# Reading a nanobody interface on a bacterial peptidase A2 domain

The starting design is a nanobody (VHH) set against a bacterial peptidase A2 domain-containing protein, with all three CDR loops in contact.

Target sequence: MIRYNWSKEISESFGSIMRPVAEIHIKDKNKIWRAVTMYVDSGADVSIIKRSFGELFGHKIKKGKKIRLKGIGSEIAAYIHKMDLLIGKHEIPLDVAIADTDNIPNLLGRKTLFDLFEIRFKNLKKQTHFSKTA

Starting nanobody: QVQLVESGGGLVQPGGSLRLSCAASGFILGNSIMGWYRQAPGKQRELVARFVGSYPYDYADSVKGRFTISGDNAKNTVYLQMNSLKPEDTAVYYCNANVWRFSSGFEYYDYWGQGTQVTVSS

The two are predicted to dock like this:
Amino acid sequence: MIRYNWSKEISESFGSIMRPVAEIHIKDKNKIWRAVTMYVDSGADVSIIKRSFGELFGHKIKKGKKIRLKGIGSEIAAYIHKMDLLIGKHEIPLDVAIADTDNIPNLLGRKTLFDLFEIRFKNLKKQTHFSKTA
Amino acid sequence: QVQLVESGGGLVQPGGSLRLSCAASGFILGNSIMGWYRQAPGKQRELVARFVGSYPYDYADSVKGRFTISGDNAKNTVYLQMNSLKPEDTAVYYCNANVWRFSSGFEYYDYWGQGTQVTVSS
């Protein structure tokens, strides 16, 4: 079981709050594992990273399959790329959307990952727990 | 309540070194883009270096090889090590962060520190 502590952040509406994040690693185009902090978001269909993170990892953003990501009151373009993620000791190939903007948080979403892990939000402990499914 | 506090500026001779610090609060460096910018008298503010998540991302050509951006995510702090300083590096140096505010949609805000003066003179 992998345990991630939440992070203290400032919300415009609620002041100081604790948000569920995970520090994971993504393998870049040079086969180097790069640390990235992502919000754990069960409302996200797919994992998403900012444009600059995708560029840092060596991706040519627009070579991926284009999709549209719709948020409240806005819509952005993103491009699907195949990446390897390291979560705990588990190396997981999955699709990750690279947004065509930096104005989106890095999000760890449901596709692939929620089939492989049971994810529990322990609000009182301010932790998210990842358990590999049998 | 998001705050950026720069420190480490001062007067230094040509060829000298300074280390600037930017202590951040209210957001996570590991999901953020931070940068150092500078503004000399009578000039527009210009990018010096950017730090994306936990990594250096880019540098202005005029500082490449002399300046190094780094960070300590545990301390929520970004640094700019400035070596081989020249009179042309004299400016007010500003820390910047582009931060997601959870309100509605994909709202991002630029936050700026108040700046720290760097003066390079003989």

Numbering is sequential along each chain. All structures and binding effects here come from computation, not laboratory measurement.

The binder's CDR1 makes backbone hydrogen bonds to target Ile10 and Thr37. CDR2 rests on the target helix containing Ser52, Phe53, Glu55 and Leu56. CDR3 reaches target Glu12, Gly71 and the segment from Asn103 to Pro105. Each variant is compared with the reference, the best design up to that point.

## G30S + S103G

What G30S + S103G does to predicted binding is weaken it. Binder Ser30 still hydrogen-bonds to target Thr37, but the glycine's backbone-to-backbone bond is gone. Binder position 103 releases target Glu12, which pairs with binder Arg101 and Tyr111 instead. The lost bonds may outweigh these gains, and the starting design remains the reference.

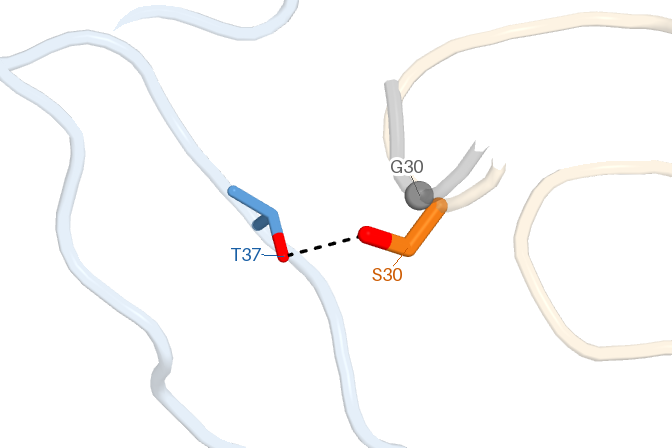
G30S beside target Thr37, with the old side chain gray, the new one orange and target residues blue. Each close-up shows one of several predicted models, with close polar atoms joined by dashes; the discussion ignores those that don't recur across predictions.

## I28N + S54Y

With I28N + S54Y in place, the binder is predicted to outperform the reference. Binder position 28 trades packing on target Ser7 and Glu9 for packing and a hydrogen bond at Thr37. Binder Tyr54 reaches what serine could not, lying on target Ala35 and Val36 and hydrogen-bonding to Glu23 and Thr37. A ring with a hydroxyl plausibly suits this mixed polar and nonpolar strand surface. Both changes carry forward, their separate effects unknown.

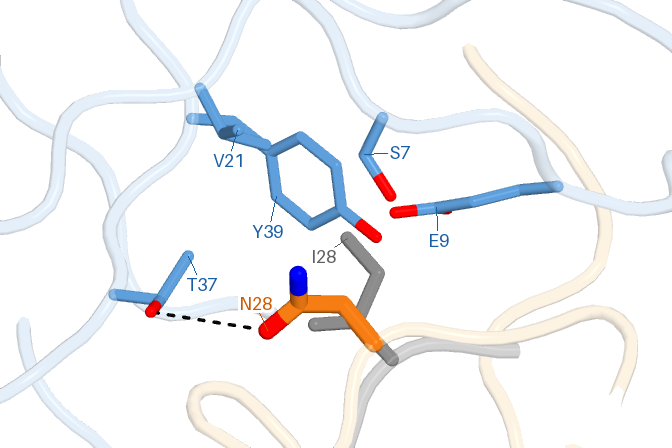
I28N with target Ser7, Glu9, Val21, Thr37 and Tyr39.

## G26D + S32I

For G26D + S32I, the computed verdict is an impaired binder. Binder Asp26 touches target Ile10 but lacks the glycine's backbone pairing, while Ile32 remains as peripheral as serine was. Binder Asn31 and Tyr108 also lose bonds to the target backbone. Glycine may allow a loop shape that aspartate disfavors.

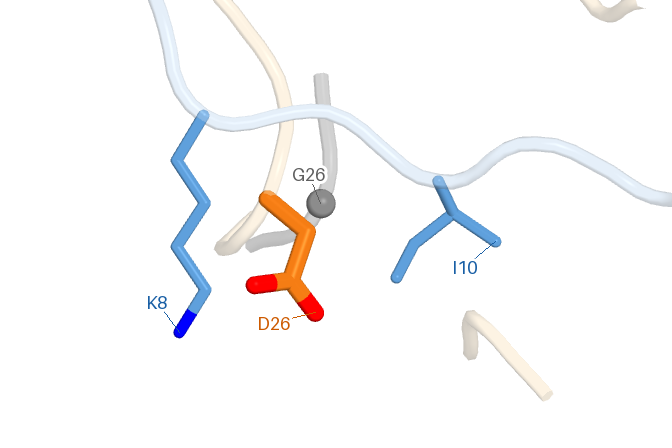
G26D with target Lys8 and Ile10.

## I33L + F106G

I33L + F106G leaves predicted binding about as it is. Binder Leu33 keeps target Asp102 and exchanges Lys50 for Ser52 and Phe53. Removing the binder's Phe106 ring gives up target Gly71, Ile76 and Ile104, but binder Trp100 and Phe102 find new packing, which may compensate. Neither change is kept.

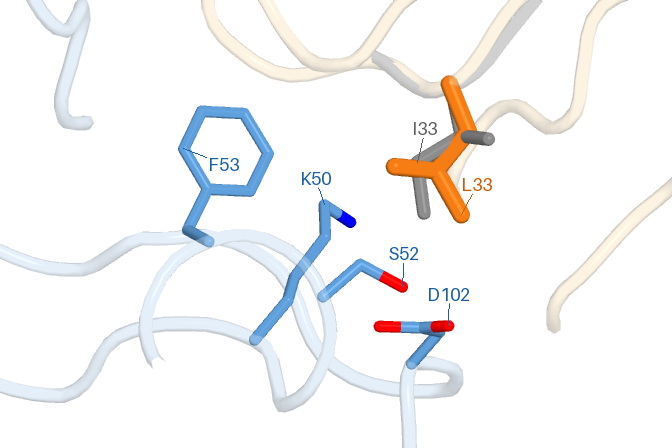
I33L with target Lys50, Ser52, Phe53 and Asp102.

## F27K + I33R

With F27K + I33R, the binder is expected to underperform the reference. Binder position 27 loses its faint touch on target Glu9. Binder Arg33 forms a salt bridge with target Asp102 but gives up isoleucine's packing there and on Lys50. That nearby positive lysine may offset the bridge's value.

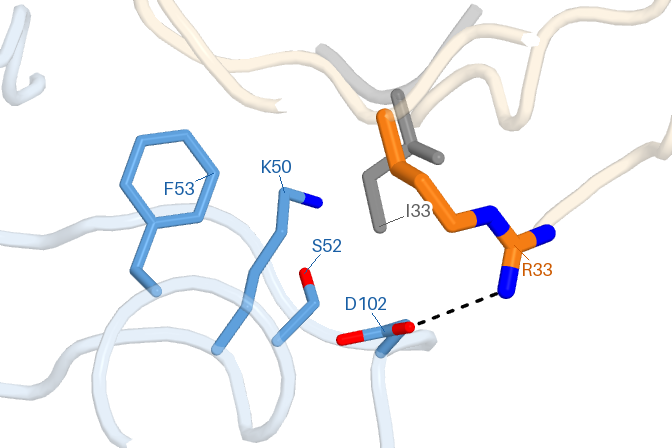
I33R with target Lys50, Ser52, Phe53 and Asp102.

## F102Q + F106Q

The modelled verdict on F102Q + F106Q is an equivalent binder. Binder position 102 only grazes the target with either residue, and Gln106 holds none of the ring's contacts. Again, binder Phe106 seems dispensable in this reference, which stays unchanged.

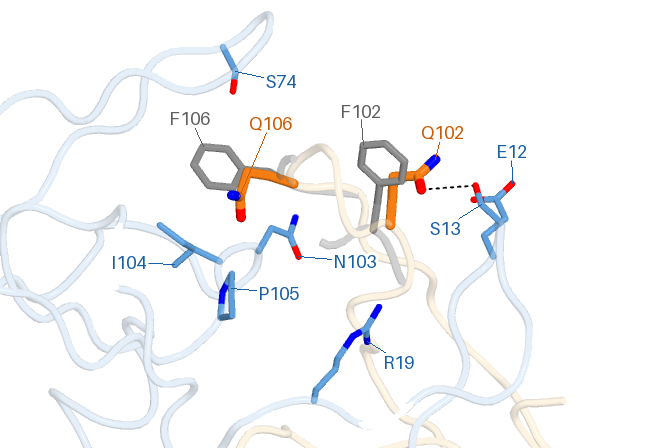
F102Q and F106Q with target Glu12, Ser13, Arg19, Ser74, Asn103, Ile104 and Pro105.

## S104G + Y108A

S104G + Y108A strengthens predicted binding. Binder Gly104 pairs its backbone with target Ile72, which serine only brushed. Binder Ala108 keeps target Asn103 but surrenders tyrosine's contacts with Lys50, Ile104 and Pro105.

The smaller residues may let CDR3 settle differently. Binder Trp100 moves from target Tyr39 to Ile104, binder Phe102 packs on target Arg19 and Tyr39, and binder Phe106 extends to target Leu69. This variant becomes the reference.

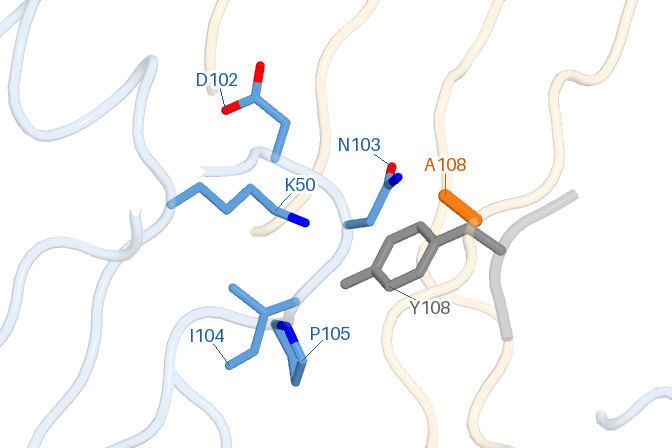
Y108A with target Lys50 and Asp102 through Pro105.

## F102W + A108H

Carrying F102W + A108H, the binder is predicted to fall far below the reference. Binder Trp102 loses target Tyr39 and only skims Arg19, and binder His108 scarcely reaches target Asn103. Binder Gly104's bond to target Ile72 also breaks. The added bulk at either position may unseat the loop.

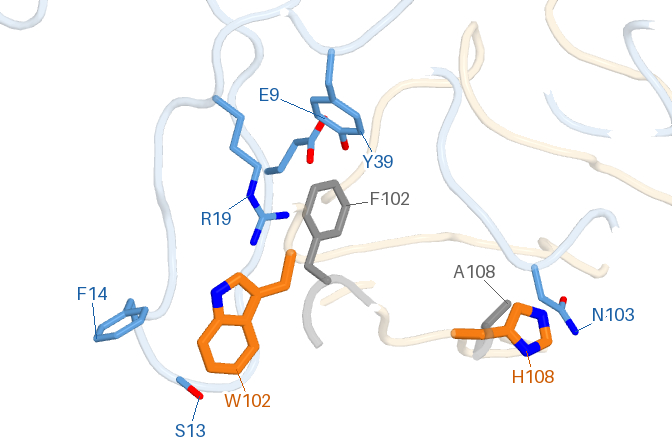
F102W and A108H with target Glu9, Ser13, Phe14, Arg19, Tyr39 and Asn103.

## G30D + F106V

For G30D + F106V, the prediction is a severely impaired binder. Binder Asp30 loses the backbone pairing with target Thr37, as serine did, and binder Asn31 loses its bonds to the target backbone. Binder Val106 makes no lasting contact, whereas phenylalanine in this reference spans target Leu69 to Gly71, Ser74 to Ile76, and Ile104. Two separate anchors appear to suffer together.

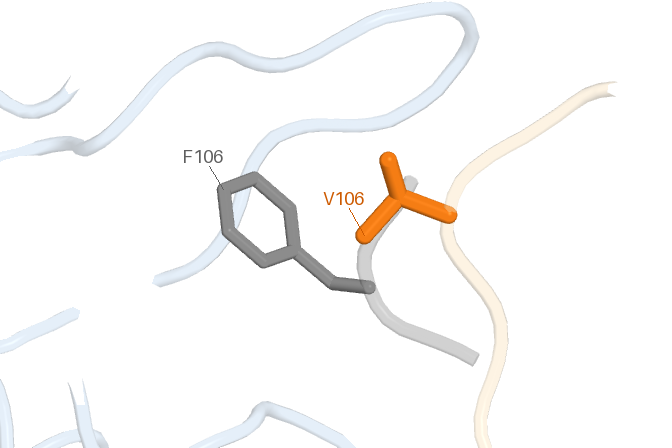
F106V, with the old binder laid onto the new pose and no target residue close enough to draw.

## F27L + F102R

The computed effect of F27L + F102R is weaker binding. Binder position 27 stays marginal near target Glu9. Binder Arg102 abandons the ring's packing on target Arg19 and Tyr39, perhaps because two arginines repel.

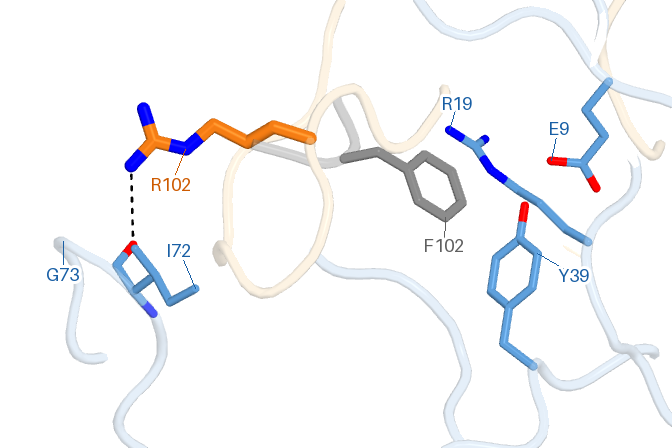
F102R with target Glu9, Arg19, Tyr39, Ile72 and Gly73.

## N31S + F106I

With N31S + F106I, the modelled binder trails the reference. Binder Ser31 touches target Thr37 but lacks asparagine's bonds to the backbone of target Thr37 and Asn106. Binder Ile106 retains only target Ile104, and the pairing with target Ile72 disappears. Hydrophobicity alone seems a poor substitute for the ring, though the serine may share the cost.

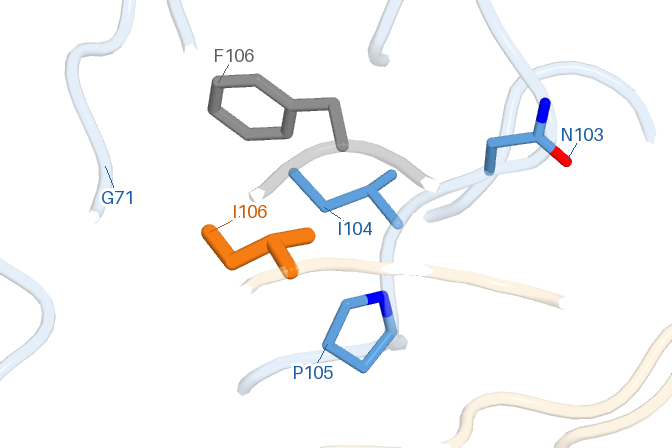
F106I, with the old binder laid onto the new pose, beside target Gly71, Asn103, Ile104 and Pro105.

## N28D + Y54D

The predicted verdict on N28D + Y54D is a greatly impaired binder. In the current reference, binder Asn28 bonds to target Ser7 and packs on Thr37, and aspartate does neither. Binder Asp54 loses tyrosine's hold on target Ala35 through Thr37, and binder Val52 and Tyr57 slip off target Leu56. Target Glu9 and Glu23 may make this region unwelcoming to acids.

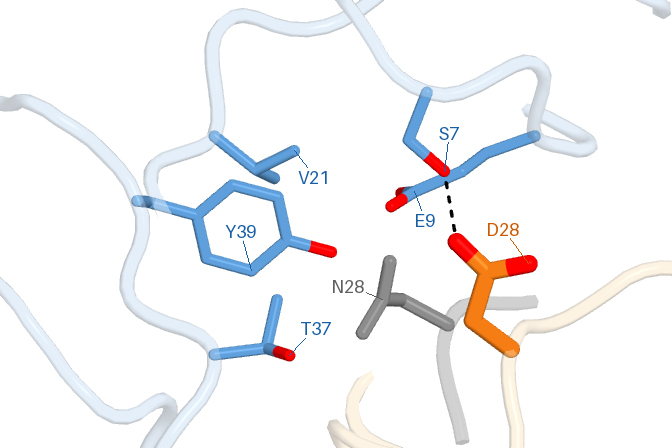
N28D with target Ser7, Glu9, Val21, Thr37 and Tyr39.

## F102L + G104I

F102L + G104I lowers predicted binding strength. Binder Leu102 leaves target Tyr39, touching Glu12 and making a backbone hydrogen bond to Arg19. Binder Ile104 packs on target Ile72 but loses the backbone pairing, and binder Arg101 loses its salt bridge to target Glu12. The new contacts apparently fail to repay the old.

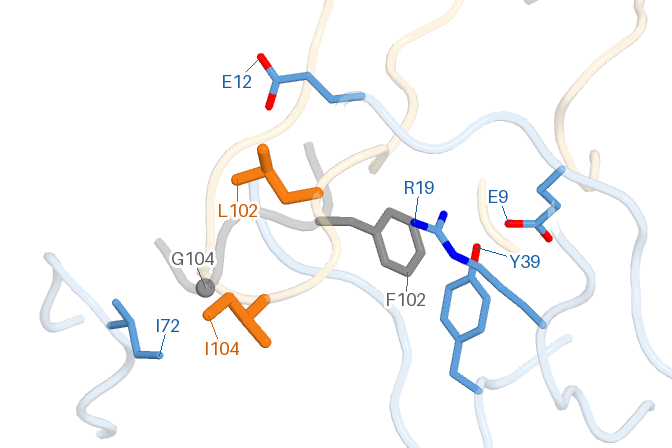
F102L and G104I with target Glu9, Glu12, Arg19, Tyr39 and Ile72.

## V52I + F102T

With V52I + F102T, the binder is expected to do worse than the reference. Binder Ile52 covers the same target helix residues as valine. Binder Thr102 replaces ring packing with a backbone hydrogen bond to target Arg19, while the salt bridge to target Glu12 and the pairing with target Ile72 vanish. This points toward position 102 without isolating it.

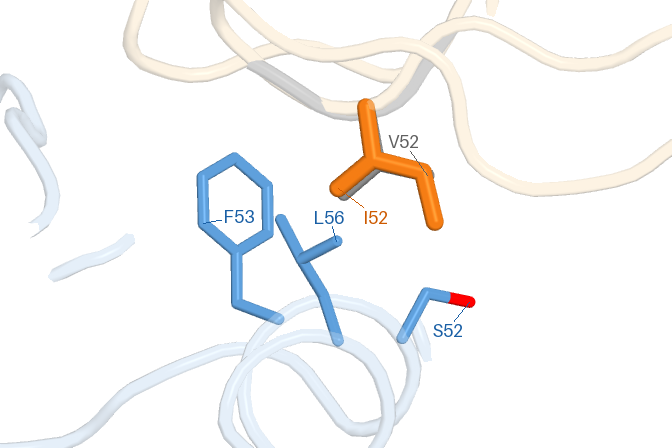
V52I with target Ser52, Phe53 and Leu56.

## N98K + G105K

For N98K + G105K, the computed verdict is an improved binder. Binder Lys105 packs on target Ile72, probably through its long hydrocarbon stem, where glycine made only glancing contact. Binder Asn31 gains a hydrogen bond to target Lys50. Binder Lys98 stays at the fringe of target Asp102 and Asn103, so the contacts show no clear role for it. Both changes are kept.

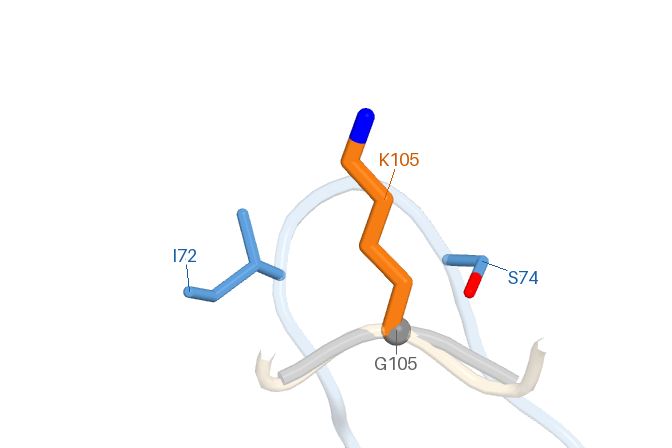
G105K with target Ile72 and Ser74.

## The resulting design

The best design overall carries I28N + S54Y + N98K + S104G + G105K + Y108A. It is predicted to bind far better than the start, with a confidently modelled interface.

Final nanobody: QVQLVESGGGLVQPGGSLRLSCAASGFNLGNSIMGWYRQAPGKQRELVARFVGYYPYDYADSVKGRFTISGDNAKNTVYLQMNSLKPEDTAVYYCNAKVWRFSGKFEAYDYWGQGTQVTVSS

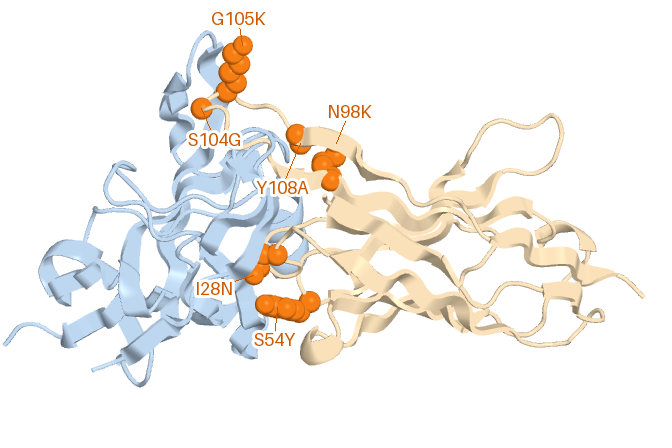
The final complex, with the target pale blue, the binder pale orange and side chains that differ from the start as orange spheres.

## What this target wants

Because every change came paired, preferences at single positions are inferences. In the binder's CDR1, the predictions favor Gly26 and Gly30 for backbone pairing with target Ile10 and Thr37, neutral amides at 28 and 31, and a hydrophobic residue at 33. In CDR2 they favor Tyr54 on the target strand, alongside Val52, Tyr55 and Tyr57, which hold the target helix.

In the binder's CDR3, they favor Gly104 and Lys105 against target Ile72, a small residue at 108, Trp100 on target Ile104 and Pro105, and Arg101 opposite target Glu12. Phenylalanine at binder positions 102 and 106 seems to matter once Gly104 and Ala108 are present.

The predictions argue against aspartate at binder positions 26, 28, 30 and 54, arginine at 33 and 102, and added bulk that disturbs backbone pairing with the target.